# Side-chain substitutions in a minibinder against a Bacteroidota prolyl isomerase

A loop methionine, with three binder side chains gathered around it, is the landmark of this site on a peptidyl-prolyl cis-trans isomerase from Bacteroidota. All structures and outcomes here are computed rather than measured, and real binding may differ.

Target sequence: MKRIFLFSILLLMGCMQQAPSHPPVGGFLGEKEMADSKNRTKNLNLMERQQIQEWIKMQDEKFYPMNMNYWVNDSELQNNSRKANGEMISYQYDIYDFDKVKLYETPKENINVSFGHFEELKPVEDALRHMNKNQEVTLLIPSALGFGTYGDQDKIPNDMPLIIKLKVL

Starting minibinder, 67 residues: MTDEEVKKLFAALASKGYSSAKNPDGFGPSSDDDYYDIYEKLSPEERELFKEFLKEVFGFDDLFKDL

This is the structural model for those sequences.
Amino acid sequence: MKRIFLFSILLLMGCMQQAPSHPPVGGFLGEKEMADSKNRTKNLNLMERQQIQEWIKMQDEKFYPMNMNYWVNDSELQNNSRKANGEMISYQYDIYDFDKVKLYETPKENINVSFGHFEELKPVEDALRHMNKNQEVTLLIPSALGFGTYGDQDKIPNDMPLIIKLKVL
Amino acid sequence: MTDEEVKKLFAALASKGYSSAKNPDGFGPSSDDDYYDIYEKLSPEERELFKEFLKEVFGFDDLFKDL
Repeated sequence: MKRIFLFSILLLMGCMQQAPSHPPVGGFLGEKEMADSKNRTKNLNLMERQQIQEWIKMQDEKFYPMNMNYWVNDSELQNNSRKANGEMISYQYDIYDFDKVKLYETPKENINVSFGHFEELKPVEDALRHMNKNQEVTLLIPSALGFGTYGDQDKIPNDMPLIIKLKVL
Repeated sequence: MTDEEVKKLFAALASKGYSSAKNPDGFGPSSDDDYYDIYEKLSPEERELFKEFLKEVFGFDDLFKDL
């Protein structure tokens, strides 16, 4: 009797976890699809914020919120002056999941690029604008600010929050 | 934000070239768009809608305080 009840509960939980629909691929959204997509993104971000905050509590290392809804292990980063468009930067980073497993063997790297003239994840670019040469930080990034609903079509699946170890060269 | 406010914001974004159609998820400004550039092109009323949207949906906090 308890085993049957537990099996029924697991089935219901599985179905509930599949409830959110993804928006249609392409450029046209109706009013209902727009509202559903907004609410899905909002609820996902709220859930991941709670999960990341709980993960932080389990670490010896301290993490601090940034205005762009990511976290960094530097208490002063948000207060540092922000680099302007046209300023030059060189950097590299590695990507980890929240089990601290490195996802790619080769780090992402950009050398002698200028702010406003390269494509990058919004939290990575934002953090770089506040960082000093040779500085290393760890970023905790919600999935919507990472590779989002579709992942990177490789090792980063749908809706995956990221740990990024970022270094200015 | 109300649904009508979201529609007003997205119409303003589209009129300035920031169509949700460029976003693979079909929602919001694309990952290629600079939030600060968007903010600078919006009217004062549209800026308040944009800030409310970013805060409510993405959890941003006072991103444009120094502008």

That methionine is target M68, and its partners are binder Y35, F60 and L63. Nearby, a target helix presents E31, M34, K38, T41, K42 and N45 to the binder's first and third helices and its loop residue F27. Each mutant is made from, and compared with, the best design so far, called the reference.

## V57L/G59H

This mutant's predicted binding is weaker than that of the starting design. In binder helix 3, L57 keeps valine's contacts with target K38, T41 and N45. In the following loop, H59 rests against target R49 and N69, which glycine only grazed. However, the binder shifts, and target K38 loses both its packing with binder V6 and its salt bridge to binder E56. Those losses may outweigh the gains, and neither substitution is kept.

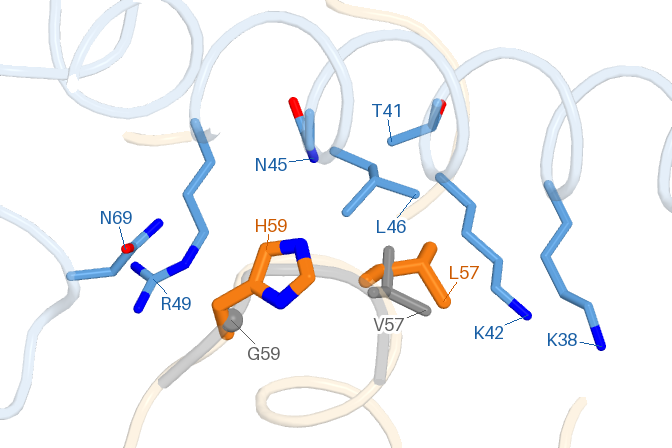
V57L/G59H near target K38, T41, R49 and N69, with old side chains gray, new ones orange and target residues blue. In every panel, a dashed line is a polar contact in that particular model; the text counts only contacts that most of the models share.

## A21V/D62L

Should the binder carry A21V/D62L, its affinity is expected to fall sharply. Both loop positions start with only glancing contacts, A21 with target G27 and D62 with target N67, yet the mutant cannot be placed reliably on the target. The old contacts do not explain so large a loss, and the reference stands.

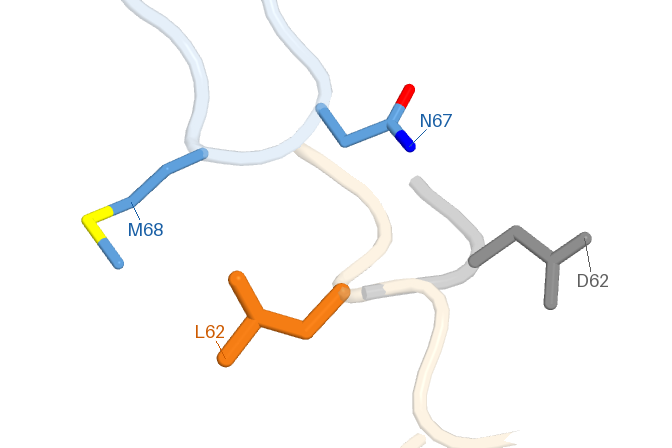
D62L laid onto the earlier pose, beside target N67 and M68.

## F27M/D32K/Y36K

Per the model, binding after F27M/D32K/Y36K moves steeply downward, and no dependable complex emerges. In the reference, binder F27 lies against target M34, S37 and K38, while Y36 in helix 2 leans on target R82. Lysine at 36 could repel that arginine, perhaps outweighing any relief from removing binder D32's negative charge near target E119. The three effects cannot be separated, and all are discarded.

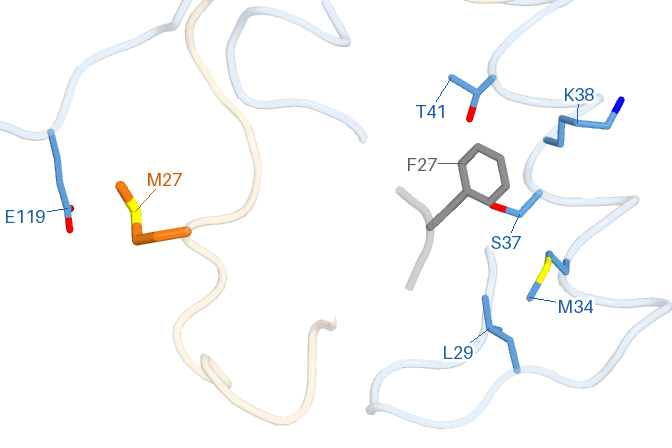
F27M laid onto the earlier pose, near target M34, S37 and K38.

## G59L/F60M

In the G59L/F60M mutant, the modelled interaction is strengthened. Where glycine offered no side chain, binder L59 now nestles among target N45, L46, R49 and N69. Binder M60 keeps phenylalanine's packing with target M68 and L145 but loses N69. Binder P24 also leaves target Y150, and binder D61 loses a hydrogen bond to target N67.

Leucine can bury itself against another leucine and the hydrocarbon stem of an arginine, which offers a plausible explanation, though neither substitution is tested alone. This mutant becomes the reference.

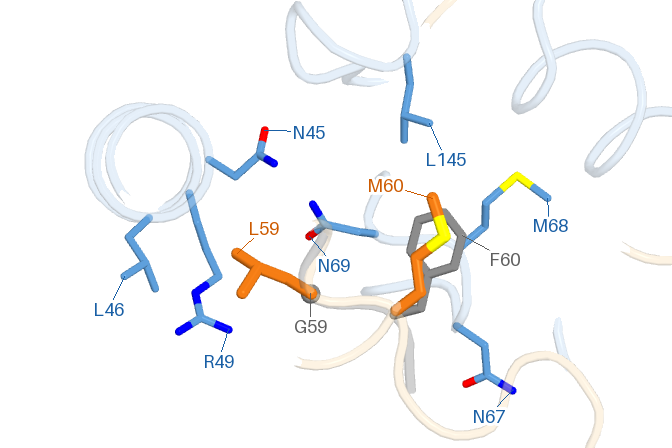
G59L/F60M among target N45, L46, R49, M68, N69 and L145.

## F27V

For F27V, predicted binding is on par with the reference. Binder F27 has no persistent target contact in this reference, so there may be little to lose. The smaller valine meets target S37 and K38, and binder F53 also reaches K38. These additions bring no clear benefit, so phenylalanine stays.

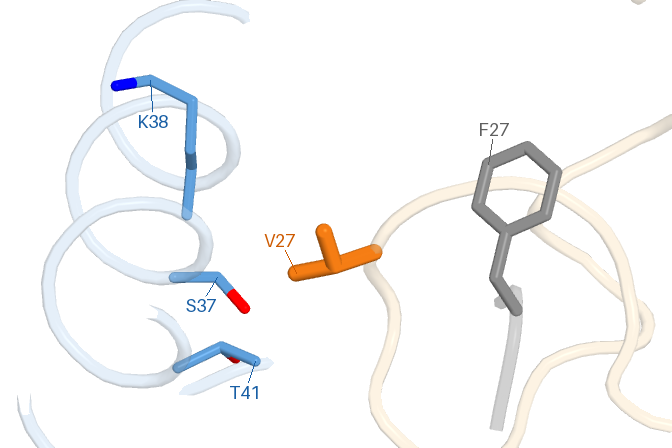
F27V near target S37, K38 and T41, with the old binder laid onto the new pose.

## A14E

With A14E, affinity is expected to hold steady. The alanine in binder helix 1 touches target F28, whereas glutamate finds no lasting partner. That small hydrophobic contact appears dispensable, and the reference is unchanged.

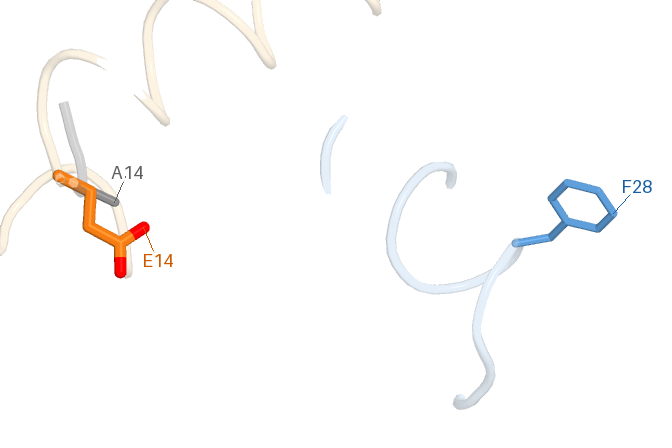
A14E beside target F28.

## D25Y

Computed binding after D25Y moves neither up nor down. The loop aspartate's hydrogen bond to target T41 gives way to a faint tyrosine contact, while binder D34 gains a salt bridge to target R82. The gain may offset the loss. D25 is retained.

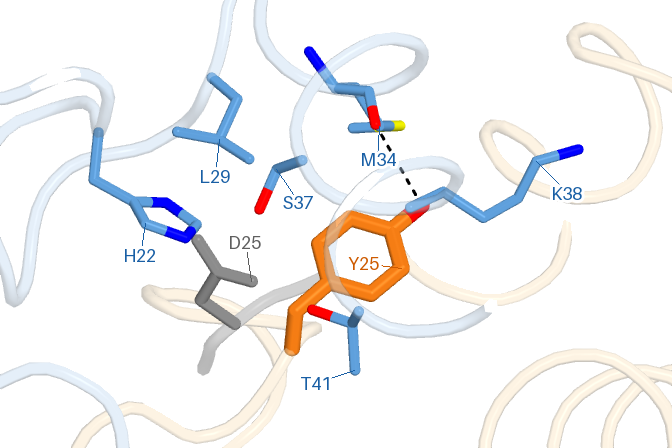
D25Y near target M34, S37, K38 and T41.

## K22L/D34Q/D61N

In this mutant, the predicted interaction is greatly weakened, with no trustworthy bound arrangement. Among these binder loop residues, K22 has no stable partner in the reference, D34 sits near the like-charged target E125, and D61 only brushes target N67. Removing a repulsion would ordinarily help, so these contacts leave the result unexplained. Nothing is carried forward.

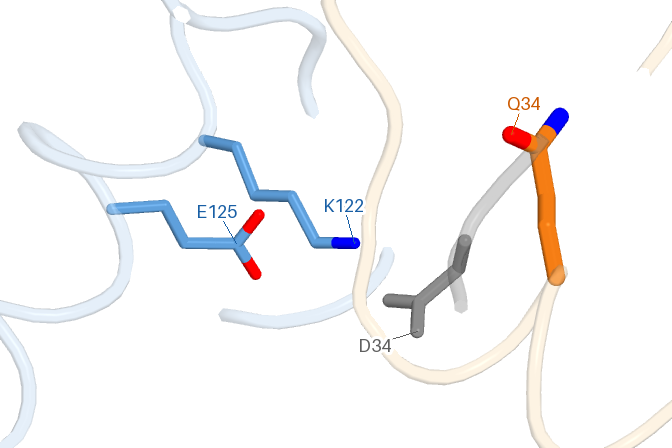
D34Q beside target K122 and E125.

## K7R

Here it is K7R that is assessed, and its modelled binding is about equal to the reference's. Lysine in binder helix 1 just reaches target M34, while arginine forms a salt bridge with target E31. Exposed charge pairs often gain little because both partners must shed water, which may apply here. The reference keeps K7.

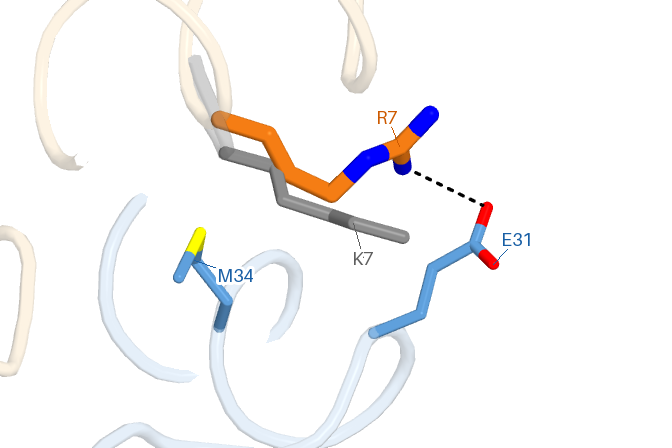
K7R beside target E31 and M34.

## D25L/Y35F/L63R

Should the binder carry D25L/Y35F/L63R, its predicted affinity falls. L25 cannot make aspartate's hydrogen bond to target T41, although F35 keeps tyrosine's contact with target K122 and adds M68. R63 gives up leucine's packing on target M68 for a salt bridge to target D126, which also brings it near the positive target R82.

The binder shifts, gaining backbone hydrogen bonds to target A144 and E120 but losing the contacts of its M60 with target L145 and its D62 with target N67. Loosening this end of the binder may be the cost. The mutant is set aside.

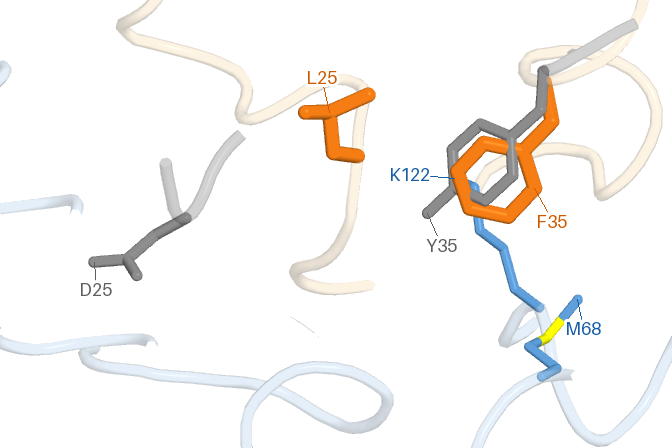
D25L/Y35F near target M68 and K122, with the old binder laid onto the new pose.

## K22H/L63M

Per the model, K22H/L63M leaves binding about level. Histidine at 22, like lysine, finds no regular partner. Methionine at 63 preserves leucine's packing on target M68, suggesting that either hydrophobic side chain can serve. A shift returns binder P24 to target Y150 without evident benefit, and the reference stays.

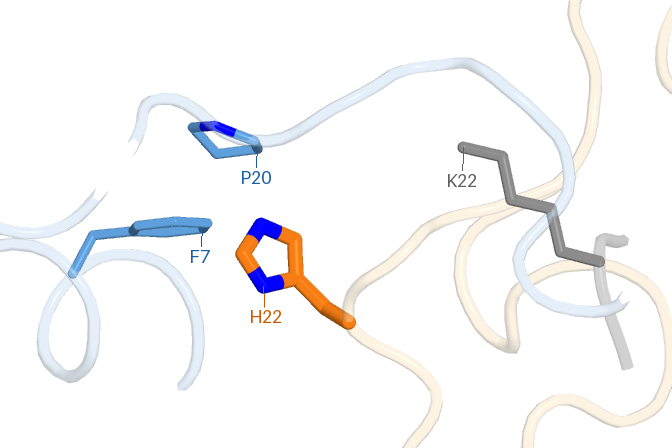
K22H with target F7 and P20, the old binder laid onto the new pose.

## D33A/E56R

In the D33A/E56R mutant, the computed interaction is much weaker, and the binder's placement becomes uncertain. In the reference, E56 in helix 3 pairs with both target K38 and K42, so arginine would replace attraction with repulsion. Binder D33 hydrogen-bonds to target K122 through its backbone, which alanine could in principle still do. The charge reversal is a reasonable suspect, but it is not isolated. Both substitutions are dropped.

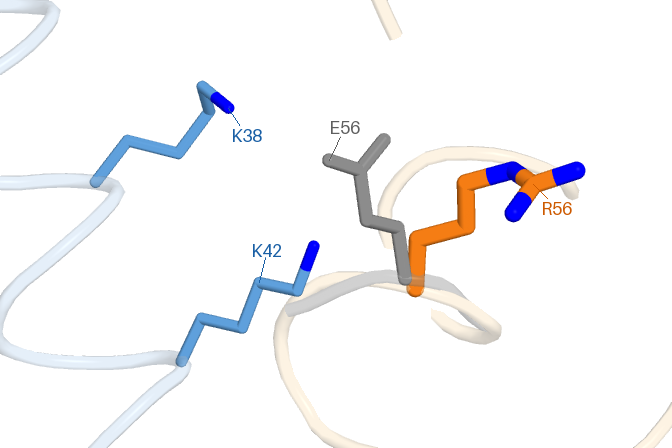
E56R laid onto the earlier pose, beside target K38 and K42.

## K7R/K22Y/M60F

This mutant's predicted binding is stronger than that of the reference. R7 again pairs with target E31, while Y22, like lysine, has no settled contact. Restoring F60 adds target N69 to the packing against M68 and L145. As the binder repositions, its Y35 meets target M68 and its D61 meets target N67, though its D62 loses a hydrogen bond there.

K7R alone was neutral, so the gain presumably involves the other substitutions or their combination. All three enter the new reference, alongside L59.

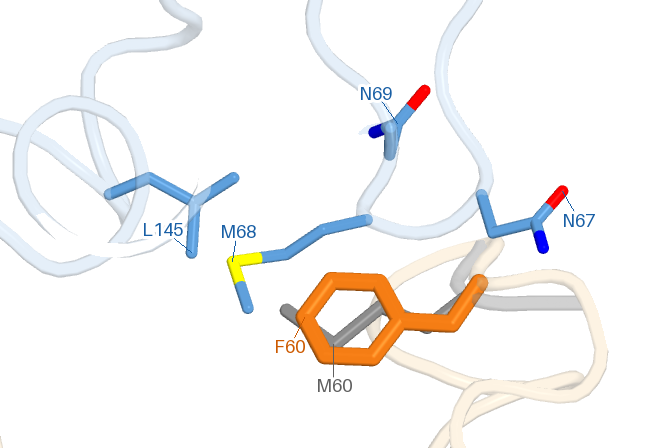
M60F among target N67, M68, N69 and L145.

## F27L/F58T/L59D

With F27L/F58T/L59D, expected affinity drops a long way, and no convincing complex is found. Three hydrophobic binder residues change at once: F27, which here covers target M34, S37 and K38; F58, against target T41 and A144; and L59, against target N45, L46, R49 and N69. Aspartate might pair with R49, but smaller or more polar side chains probably sacrifice too much packing. The reference is retained.

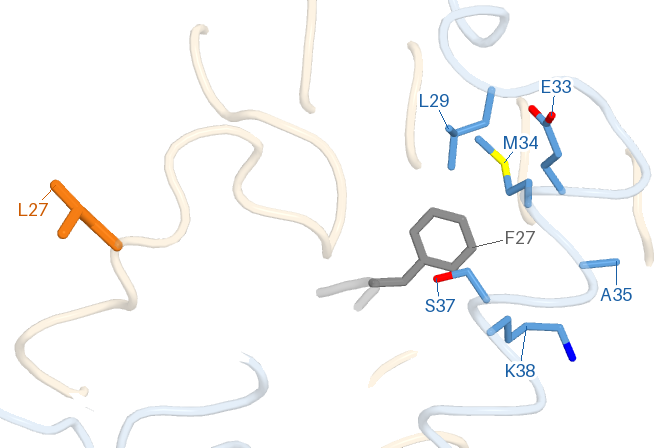
F27L laid onto the earlier pose, near target M34, S37 and K38.

## D3N

Per the model, binding after D3N moves upward. Aspartate near the start of binder helix 1 only skims target E31 and A35. Asparagine hydrogen-bonds to both the side chain and backbone of E31 and rests on target M34. It is nearly the same size but is neutral and can donate hydrogen bonds, which likely suits an acidic neighbour.

The binder also resettles: its M1 backbone bonds to target K38, its R7 reaches target M34, and its Y22 meets target P23. Binder V6 and Y35 release target K38 and M68, respectively. D3N joins the reference.

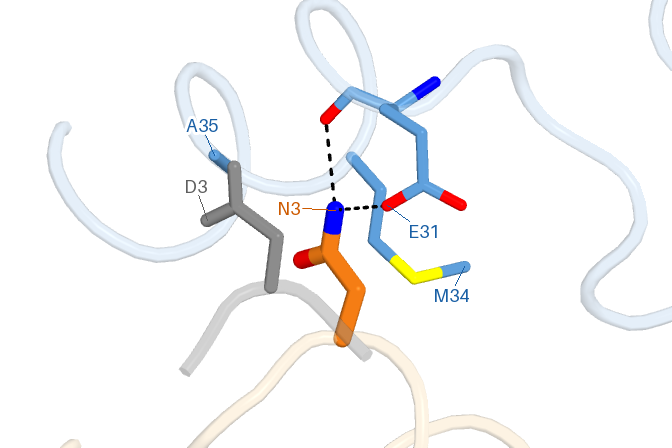
D3N beside target E31, M34 and A35.

## V57W

In the V57W mutant, the modelled interaction is weakened. Tryptophan repeats valine's packing on target K38 and T41 and its backbone hydrogen bond to target N45. The binder moves, gaining contacts through its F58 and L59, while its M1 loses target K38 and its Y22 loses target P23 and L29. Extra bulk may lever the binder out of position, a reading that also fits the earlier mutant containing V57L. Valine stays.

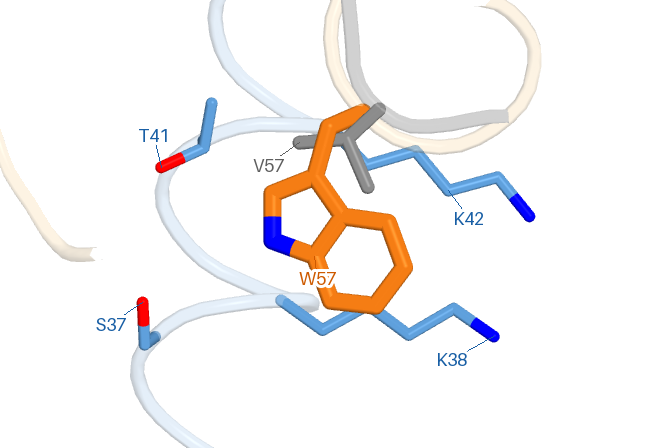
V57W beside target S37, K38, T41 and K42.

## Y36E/D37L/D61M

For Y36E/D37L/D61M, predicted binding is far weaker than that of the reference. In binder helix 2, E36 trades tyrosine's packing on target R82 for a salt bridge, and L37 loses aspartate's slight touch on target N85. M61 preserves both the packing and the backbone hydrogen bond with target N67.

The binder shifts, and despite gains at its V6 and F58, it loses the links from its M1, Y22 and D62 to target K38, P23 and N67, respectively. A charge pair may be a poor replacement for a ring lying against arginine, but no single substitution can be blamed. None is kept.

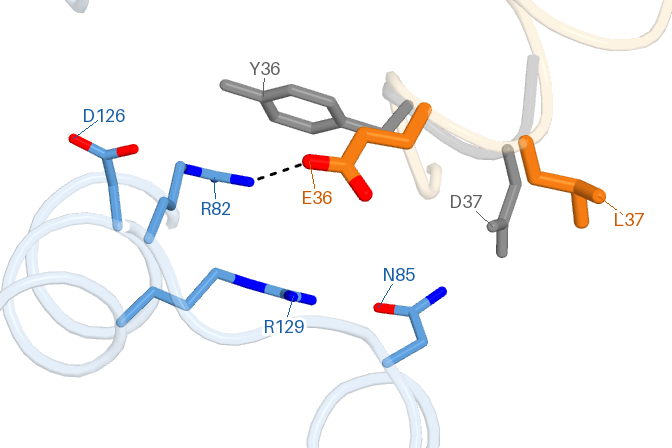
Y36E/D37L near target R82, N85, D126 and R129.

## The resulting design and the target's preferences

The best design overall carries D3N/K7R/K22Y/G59L, with position 60 back at its original phenylalanine. It is predicted to bind far better than the starting design, and its interface is modelled with confidence.

Final sequence: MTNEEVRKLFAALASKGYSSAYNPDGFGPSSDDDYYDIYEKLSPEERELFKEFLKEVFLFDDLFKDL

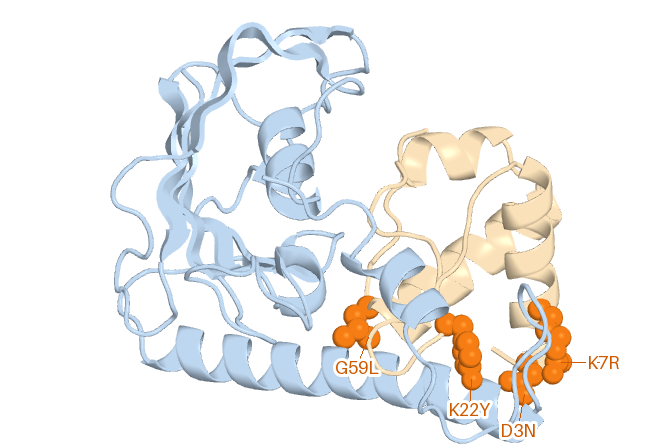
The whole final complex, with the target pale blue, the binder pale orange and side chains that differ from the start as orange spheres.

The predictions favor hydrophobic side chains in the binder's last loop: leucine at 59 against target L46 and R49, phenylalanine at 60 against target M68, N69 and L145, and leucine or methionine at 63 against M68. Binder residues 61 and 62 add backbone hydrogen bonds to target N67.

Along the target helix, they favor a neutral hydrogen-bond donor at binder position 3 facing target E31, the only gain traced to a single substitution. They also favor a compact valine at 57 and appear to prefer an acid at 56 between target K38 and K42. Binder R7 and Y22 contact target E31 and P23, respectively, although neither has a demonstrated benefit alone. Binder F27 and Y36 supply packing against the target helix and target R82, with valine tolerated at 27 in one background.

The predictions argue against extra bulk at binder position 57. Less certainly, because the substitutions came in groups, they argue against positive charge at 56 or 63, a charged replacement for Y36, and small polar residues at 58 and 59. Above all, they favor additions that preserve the existing packing, since a new salt bridge alone does not reliably improve modelled binding.